Side-chain replacements in a nanobody against a STAS domain protein

The target is a STAS domain-containing protein from a Calditrichota bacterium: MEYRSEVKDGILHIHISGNIIFEETADFSRYLDSLLTEEFSAAVLNFSGVTGITSSAIGAVIDFHQKLTAKGRTMRIEGMSEKAYSVFKYFKLDQLFPIER

The starting nanobody, numbered sequentially along its chain, is: QVQLVESGGGLVQAGGSLRLSCAASGFTVSENFMYWYRQAPGKEREWVAAIIGGSSFTRYADSVKGRFTISRDNAKNTVYLQMNSLKPEDTAVYYCNVPILRDGFDFYEYWGQGTQVTVSA

Computed backbone of the complex, before any changes:
């Protein structure tokens, strides 16, 4: 699992790739939390490189969204594959934050 | 092997309360998304509530928001649905559901046998 980020024009862009497995979830959660100190009004998670995900990793994304919302920031996901989108929709996650393919 | 067993259903007067339980085995409740669904006679199964694995975040259908509360007890590997201010339209078989993610984006969904809730006027 790989991730990188940049802030551009007040938007935090987070690029995620690979298979997000349970062992990596704590590191992923810490990485997301470390970005909260950056200056931005919105976060965009790019899932175009994501090939698999666990329920715990989805939980980390949801926790990040809640922390962003608590500070008046927004979050959306983009670049999601057909399979990944179907999973997120089945889990009702499209009702929590915007998800684009 | 994954198993879900609902209990706590019964007959109750409108305005009353019930607490449903979903005892789980073969997986860890706190690591998975757990759902309650219900199905009234002649209607399609509909989502009621969710509790998200890895957090305490909860979601509810609009029809039950403010009246129902989903929770879990990790030590007992059990999910609960506290149903207050019950109405006749809450009459249904209530099902516990877990969609368990596998490799990639594949998942298998598991369902309990259901527990009947009947709310009399």
């Amino acid at each position: 699992m790989e991730y990188r980020s940049e802030v551009k024009d007040g938007i935090l862009h987070i690029h995620i790739s690979g298979n997000i497995i349970f062992e990596e979830t704590a590191d992923f959660s810490r990485y997301l939390d470390s970005l909260l100190t950056e200056e931005f009004s919105a976060a965009v998670l790019n899932f175009s490189g994501v090939t698999g995900i666990t329920s715990s990793a989805i939980g980390a994304v949801i926790d990040f969204h809640q922390k962003l919302t608590a500070k008046g920031r927004t979050m959306r996901i983009e670049g999601m594959s057909e399979k990944a989108y179907s999973v997120f929709k089945y889990f009702k996650l499209d009702q929590l934050f915007p998800i684009e393919r | 092997q994954v198993q879900l067993v609902e209990s706590g259903g019964g007959l109750v007067q409108a305005g009353g309360s019930l607490r449903l339980s979903c005892a789980a085995s073969g997986f860890t409740v706190s690591e998975n998304f757990m759902y309650w669904y219900r199905q009234a006679p002649g209607k399609e199964r509909e989502w009621v509530a969710a509790i998200i694995g890895g957090s305490s975040f909860t979601r509810y259908a609009d029809s039950v928001k403010g009246r129902f509360t989903i929770s879990r007890d990790n030590a007992k590997n059990t999910v609960y649905l506290q149903m207050n201010s019950l109405k006749p339209e809450d009459t249904a078989v209530y099902y516990c559901n877990v969609p368990i993610l596998r490799d990639g984006f594949d998942f298998y969904e598991y369902w309990g046998q259901g527990t009947q809730v009947t709310v009399s006027a």

All structures and binding effects described here are computed predictions, not measurements.

The first step changes the binder's arginine 102 to phenylalanine and phenylalanine 105 to leucine, both in CDR3. Predicted affinity is about the same, and the starting design remains the template, the design on which each step builds. Position 102 has no stable contact either way. Leu105 keeps target Thr51, Gly52, Lys83 and Ala84 but gives up Val50, Ile53 and Val87, so a smaller hydrophobic group seems adequate here.

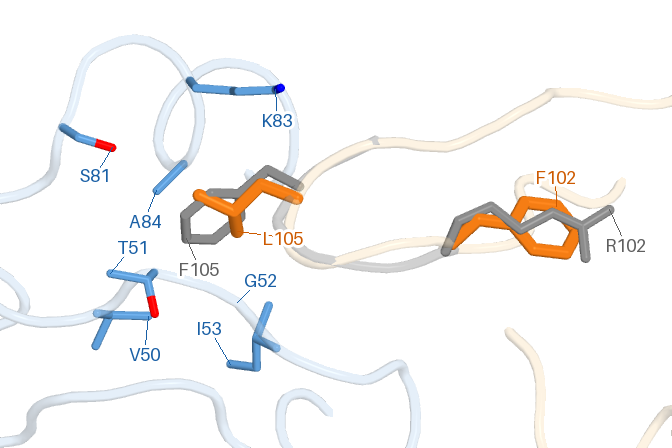
Phenylalanine 105 to leucine and arginine 102 to phenylalanine, with old side chains gray, new ones orange, and target residues including Thr51, Lys83 and Ala84 blue. Here and below, any dashes link polar atoms that lie close in one sampled model; some don't hold up in repeat predictions, and the text doesn't count them.

Changing proline 99 to phenylalanine and leucine 101 to valine, also in CDR3, is predicted to be harmful, and neither is kept. Phe99 meets target Tyr90 and Phe91 as proline does. Leu101, however, rests against target Ile53, Thr54, Ser55, Val87 and Phe91, whereas the shorter valine only grazes that surface. Binder Tyr35 also loses its hydrogen bond to the target backbone.

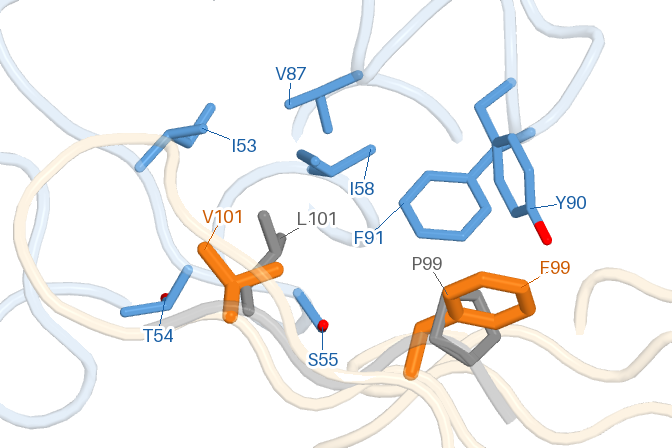
Leucine 101 to valine and proline 99 to phenylalanine, near target Ile53, Tyr90 and Phe91.

The next step combines phenylalanine 57 to lysine in CDR2 with leucine 101 to tyrosine and aspartate 103 to leucine. Predicted affinity is much lower, and the template stands. Lys57 gains a salt bridge to target Asp63 and a hydrogen bond to Gln66 but abandons Ile62 and Leu96. Tyr101 loses target Ser55, Val87 and Phe91, while position 103 stays uninvolved. Polar bonds, which compete with water, apparently fail to repay the lost hydrophobic contact.

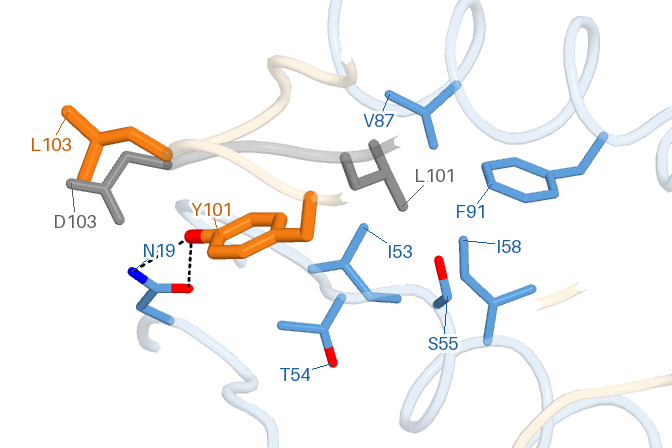
Leucine 101 to tyrosine and aspartate 103 to leucine, with target Ile53, Thr54 and Phe91.

With arginine 59 to serine and leucine 101 to threonine, predicted affinity is lower, so both are dropped. The long Arg59 of CDR2 hydrogen bonds to target Gln95 and lies along Leu96; serine reaches neither. Thr101, like valine, only skims the surface that leucine covers. Either loss could explain the outcome.

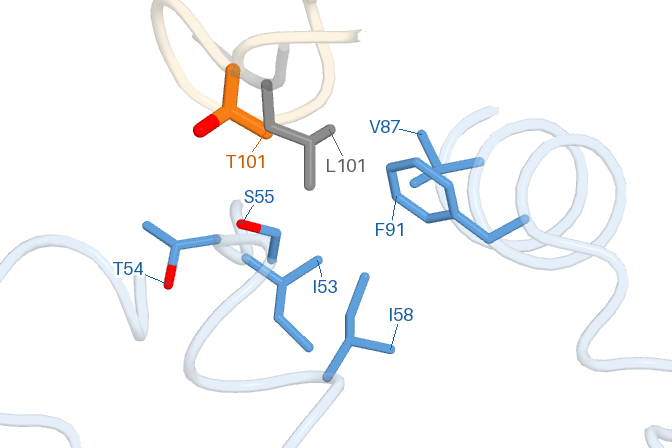
Leucine 101 to threonine, beside target Ile53, Thr54 and Ser55.

In CDR1, glutamate 31 to arginine and tyrosine 35 to lysine are together predicted to be harmless, though they bring no gain and are not retained. Position 31 touches target Phe22 with either charge. Lys35 trades the tyrosine's contact and backbone hydrogen bond with target Phe91 for a hydrogen bond to Tyr90, suggesting some latitude at this position.

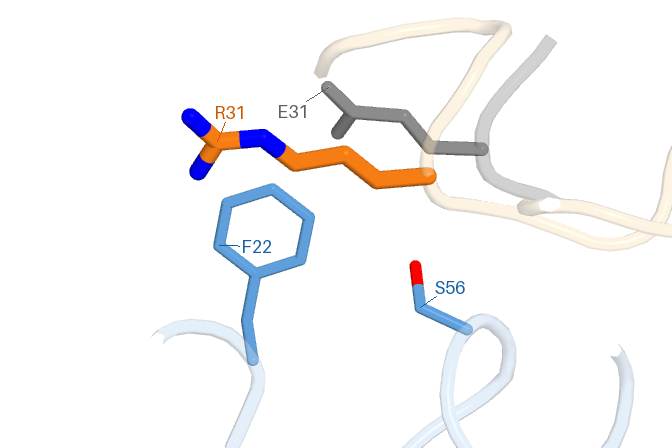
Glutamate 31 to arginine, near target Phe22 and Ser56.

Tyrosine 35 to phenylalanine, tyrosine 108 to serine and glutamate 109 to aspartate come next. Predicted affinity is higher, and all three enter the template. Phe35 stays against target Phe91 without the hydrogen bond, Asp109 preserves the glutamate's bond to target Tyr90, and position 108 has no lasting contact. The shorter acid may be easier to hold in place, but the contacts do not explain the gain.

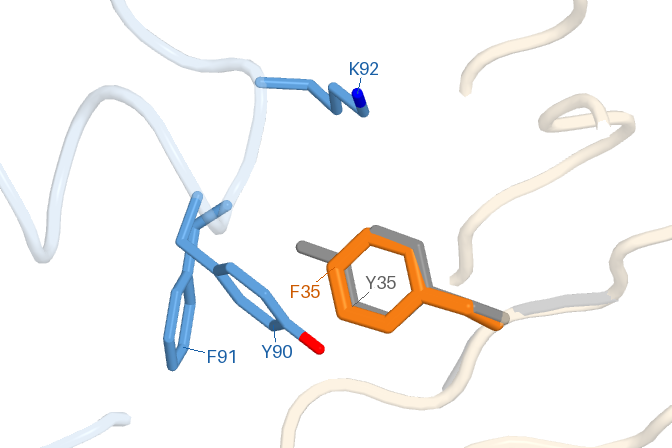
Tyrosine 35 to phenylalanine, with target Tyr90, Phe91 and Lys92.

Replacing phenylalanine 57 with valine and phenylalanine 105 with threonine is predicted to be very harmful, and the pair is discarded. The complex can no longer be modelled reliably, so the new contacts are unknown. The original rings cover separate patches, around target Ile62 and Leu96 and around target Val50 and Ala84. Shrinking both probably removes too much anchorage.

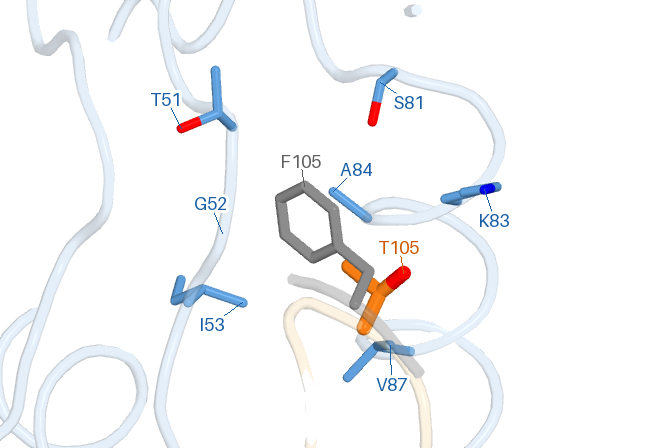
Phenylalanine 105 to threonine, with target Thr51, Lys83 and Ala84.

Phenylalanine 57 to tyrosine with phenylalanine 107 to leucine leaves predicted affinity essentially unchanged, and the template stays. Tyr57 retains target Ile62 and Leu96, though not Gln66. Leu107, in CDR3, keeps target Val87 and Tyr90 and adds Phe91. Both replacements conserve a sizeable nonpolar surface, which may be what these sites mainly require.

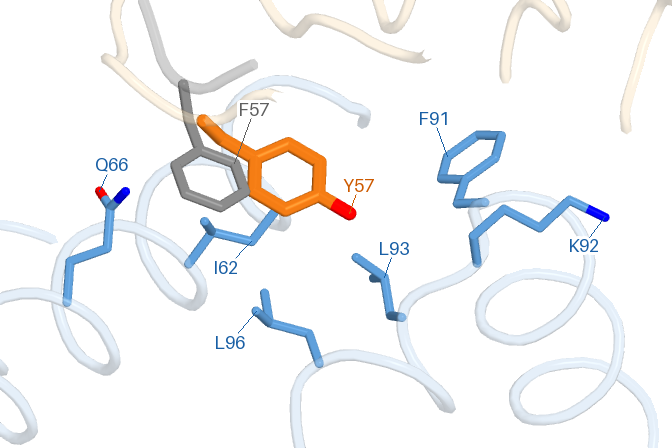
Phenylalanine 57 to tyrosine, near target Ile62, Gln66 and Leu96.

The following step changes proline 99 to serine and aspartate 109 to leucine. Predicted affinity falls sharply, and neither is adopted. Ser99 touches target Phe91 but no longer Tyr90, and Leu109 lies against target Tyr90 without being able to hydrogen bond to it. The hold on that tyrosine thus loosens from both positions, and removing proline may also make the loop more flexible.

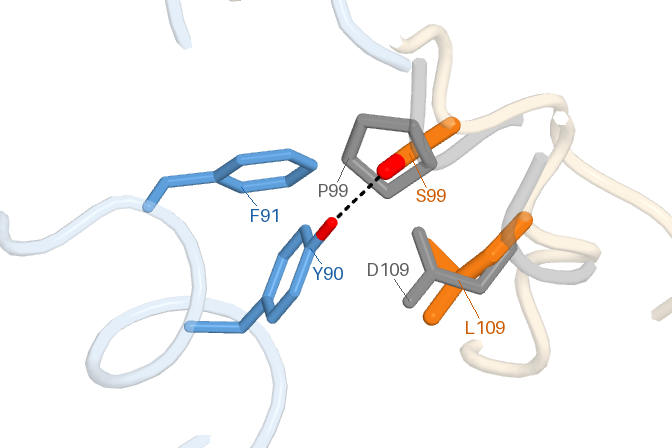
Proline 99 to serine and aspartate 109 to leucine, beside target Tyr90 and Phe91.

Asparagine 97 to phenylalanine and phenylalanine 107 to tyrosine, both in CDR3, are predicted to be harmful and are set aside. Phe97 makes fuller contact with target Tyr90, while Tyr107 leaves that residue for Phe91 and a hydrogen bond to the target's Ile53 backbone. Binder Leu101 meanwhile loses target Ser55 and Phe91. The added bulk may displace a well-seated neighbour.

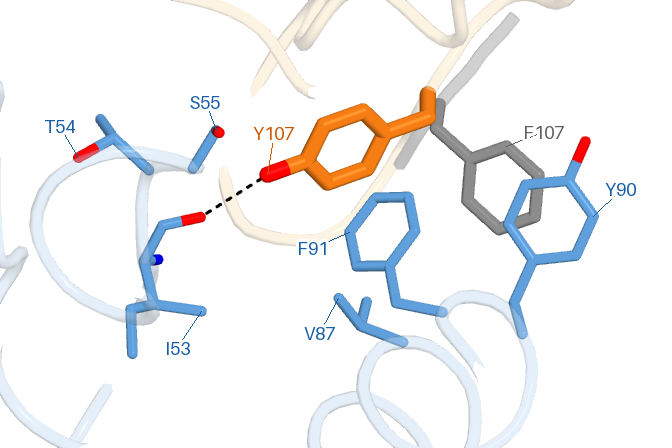
Phenylalanine 107 to tyrosine, with target Ile53, Val87 and Phe91.

Next come phenylalanine 33 to leucine in CDR1, phenylalanine 35 to tyrosine and proline 99 to alanine. Predicted affinity is lower, so the template is unaltered. Leu33 keeps target Ser55 and Phe91 but lets go of Ile58, Ile62 and Leu93, and no new contact compensates. Tyr35 recovers its backbone hydrogen bond. Ala99 preserves the proline's contacts, though presumably not its stiffness.

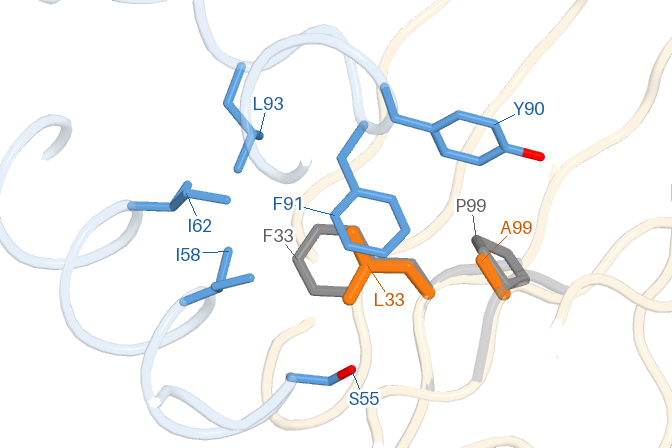
Phenylalanine 33 to leucine and proline 99 to alanine, near target Ile58, Ile62 and Phe91.

Serine 55 to tyrosine in CDR2, phenylalanine 105 to glutamine and aspartate 109 to methionine give a much lower predicted affinity and are not carried forward. Binder Tyr55 gains contact with target Gly59, Ala60 and Asp63. Gln105 hydrogen bonds to the target's Thr51 backbone but leaves most of the ring's patch uncovered, and Met109 loses the bond to target Tyr90. These losses seem to outweigh the gains, which include a bond from binder Asn97 to that tyrosine.

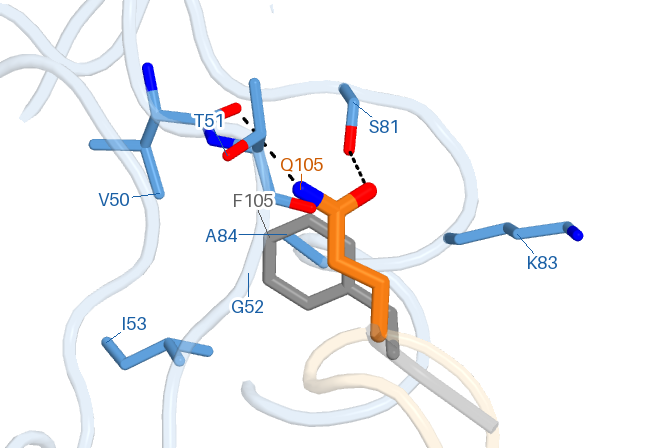
Phenylalanine 105 to glutamine, with target Val50, Thr51 and Lys83.

Asparagine 32 to histidine in CDR1 and isoleucine 52 to tyrosine in CDR2 are predicted to be helpful, and both join the template. Position 32 merely brushes target Ser55 before and after. Binder Tyr52 exchanges the isoleucine's contact with target Ile62 for Ser55 and Gly59, where the glycine leaves room for a ring on the helix. Binder Arg59 adds a hydrogen bond to the target's Gln95 backbone. The tyrosine is the likelier contributor, although it is not tested alone.

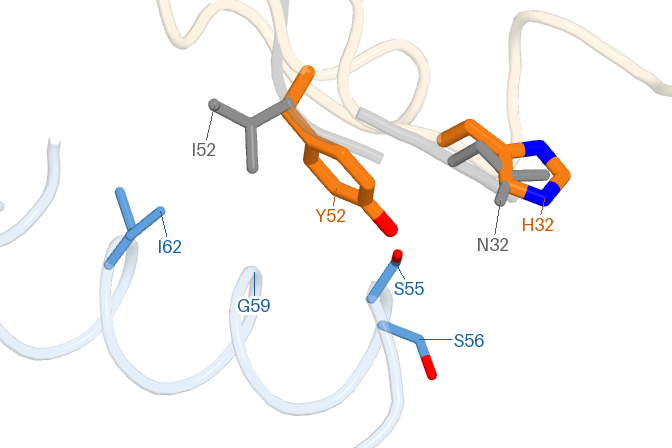
Isoleucine 52 to tyrosine and asparagine 32 to histidine, near target Ser55, Gly59 and Ile62.

Changing phenylalanine 35 to tyrosine and phenylalanine 107 to leucine makes little difference to predicted affinity, and the template is retained. Tyr35 again bonds to the backbone of target Phe91, while Leu107 keeps target Tyr90 and swaps Val87 for Phe91. Binder Arg59 loses its new backbone bond and its contact with target Leu96. The hydroxyl at position 35 appears optional.

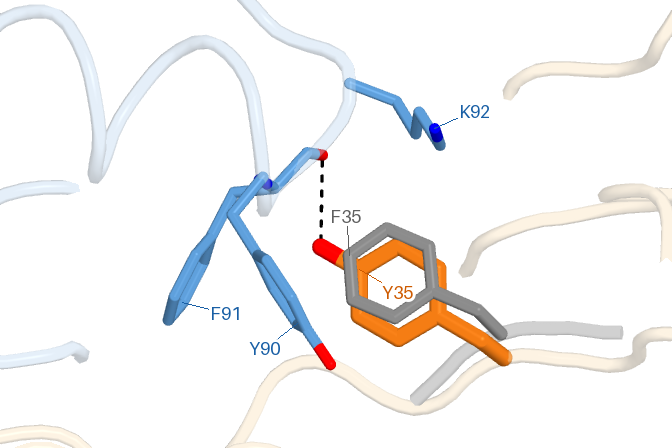
Phenylalanine 35 to tyrosine, beside target Phe91 and Lys92.

With phenylalanine 33 to serine and phenylalanine 107 to tyrosine, predicted affinity is higher, and the pair is carried forward. Ser33 keeps only target Phe91, releasing Ser55, Ile58 and Ile62. Binder Tyr52 now shifts from target Ser55 and Gly59 to Ile62 and Phe91, hydrogen bonding to the latter's backbone. Tyr107 keeps target Val87 and Tyr90. The small serine probably makes room for Tyr52, a substitute ring that was absent when Leu33 was tried.

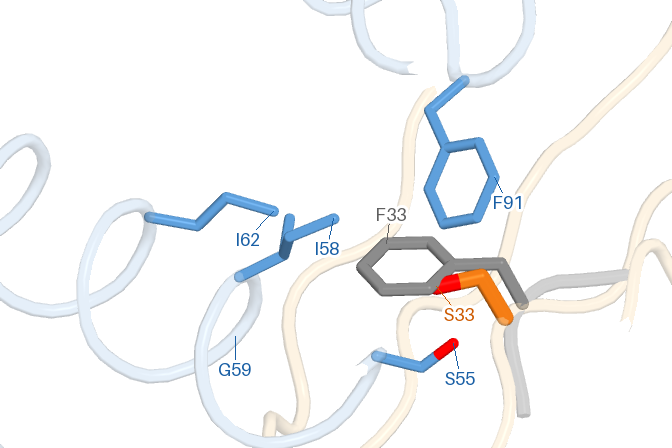
Phenylalanine 33 to serine, with target Ile58, Ile62 and Phe91.

Phenylalanine 57 to glycine together with leucine 101 to valine is predicted to be harmful, and neither is kept. Glycine has no side chain to offer target Ile62, Gln66 and Leu96, and Val101 again makes only glancing contact. Valine is hydrophobic too, so what it lacks here is probably reach.

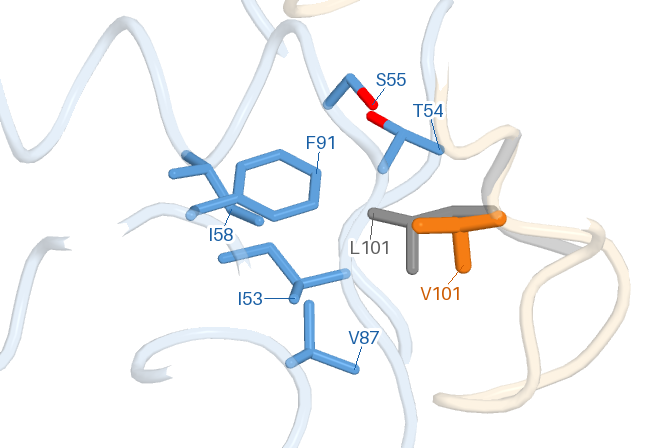
Leucine 101 to valine, near target Ile53, Ser55 and Phe91.

Glycine 53 to glutamate in CDR2 and glycine 104 to proline in CDR3 lower predicted affinity greatly and are dropped. Binder Glu53 meets target Ser55 and Ser56, bonding to the latter's backbone, but binder Ser55 loses target Gly59 and its hydrogen bond to Asp63. Pro104 hardly reaches the target, and binder Leu101 loses target Ile53. The glycines may permit loop shapes that other residues disfavor.

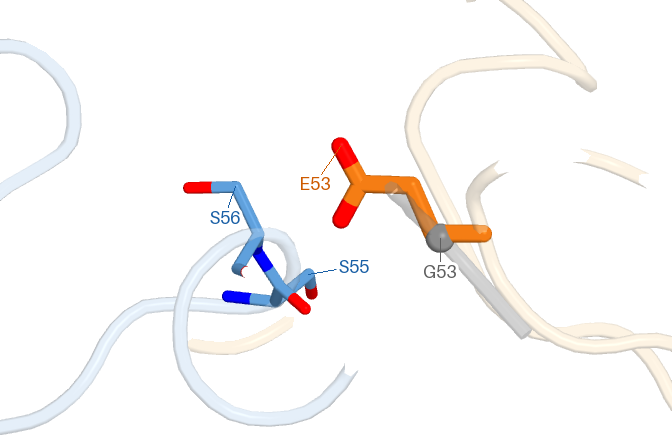
Glycine 53 to glutamate, beside target Ser55 and Ser56.

The step of proline 99 to asparagine and leucine 101 to phenylalanine is predicted to be very harmful, leaving the template as it is. Locally all looks well: Asn99 keeps the proline's partners, and Phe101 keeps the leucine's and adds target Ile58. Yet binder Tyr107 and Asp109 both lose target Tyr90. A larger ring or a looser backbone may have shifted CDR3.

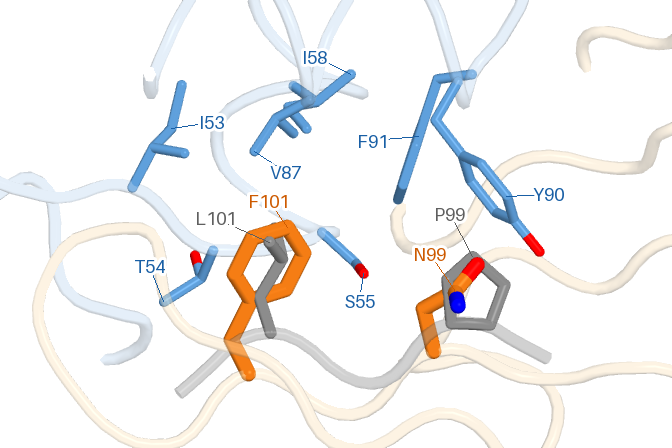
Leucine 101 to phenylalanine and proline 99 to asparagine, with target Ile58, Tyr90 and Phe91.

Tyrosine 52 to glutamate, glycine 54 to lysine and tyrosine 107 to phenylalanine give a far lower predicted affinity and are not adopted. Binder Glu52 retains target Ile62 but loses Phe91, Leu93 and the backbone hydrogen bond. Binder Lys54 finds no stable partner, Phe107 keeps the tyrosine's contacts, and binder Ser55 and Arg59 lose their bonds to target Asp63 and Gln95. Putting a charge in place of a ring on this hydrophobic patch is a likely cause.

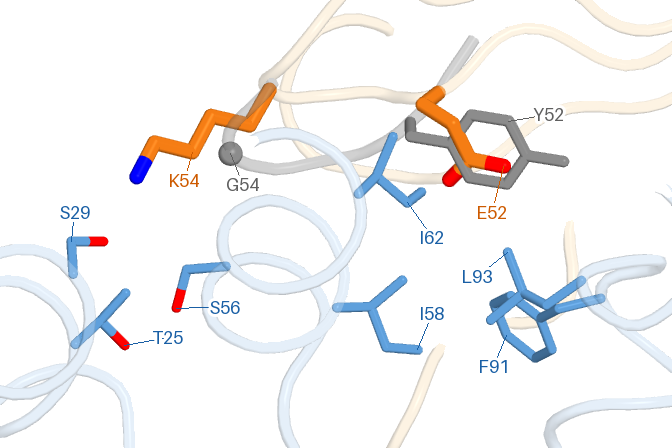
Tyrosine 52 to glutamate and glycine 54 to lysine, near target Ile62, Phe91 and Leu93.

The best design is the template carrying His32, Ser33, Phe35, Tyr52, Tyr107, Ser108 and Asp109. Its interface is modelled with confidence, and its predicted affinity is far higher than that of the start: QVQLVESGGGLVQAGGSLRLSCAASGFTVSEHSMFWYRQAPGKEREWVAAIYGGSSFTRYADSVKGRFTISRDNAKNTVYLQMNSLKPEDTAVYYCNVPILRDGFDYSDYWGQGTQVTVSA

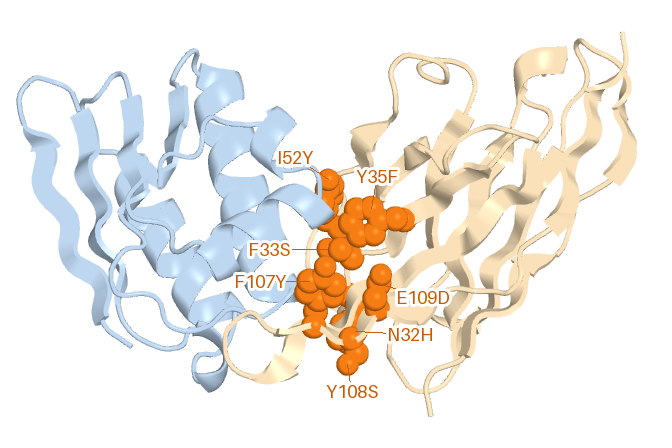
The final complex, with the target pale blue, the binder pale orange and the side chains that differ from the start as orange spheres.

The predictions favor a binder that covers the nonpolar surface around target Phe91, Ile62 and Val87. They favor tyrosine at binder position 52 with a small residue at 33, an aromatic ring at 57, proline at 99 and leucine at 101. Position 105 suits a large hydrophobic side chain, while 107 accepts phenylalanine, tyrosine or leucine, and 35 either phenylalanine or tyrosine. Polar contacts complete the modelled interface: binder Asp109 and Asn97 with target Tyr90, binder Arg59 with target Gln95 and Lys92, binder Ser55 with target Asp63, and binder Asp106 with target Lys83.

The predictions disfavor shrinking binder positions 57, 101 or 105 to small residues, enlarging 101 to a ring, placing charges at 52 or 57, making 109 nonpolar, and replacing Pro99 or the glycines at 53, 54 and 104. Since every step combines replacements, these preferences are inferred from patterns. The recurring one is that a new hydrogen bond or salt bridge seldom makes up for lost hydrophobic contact.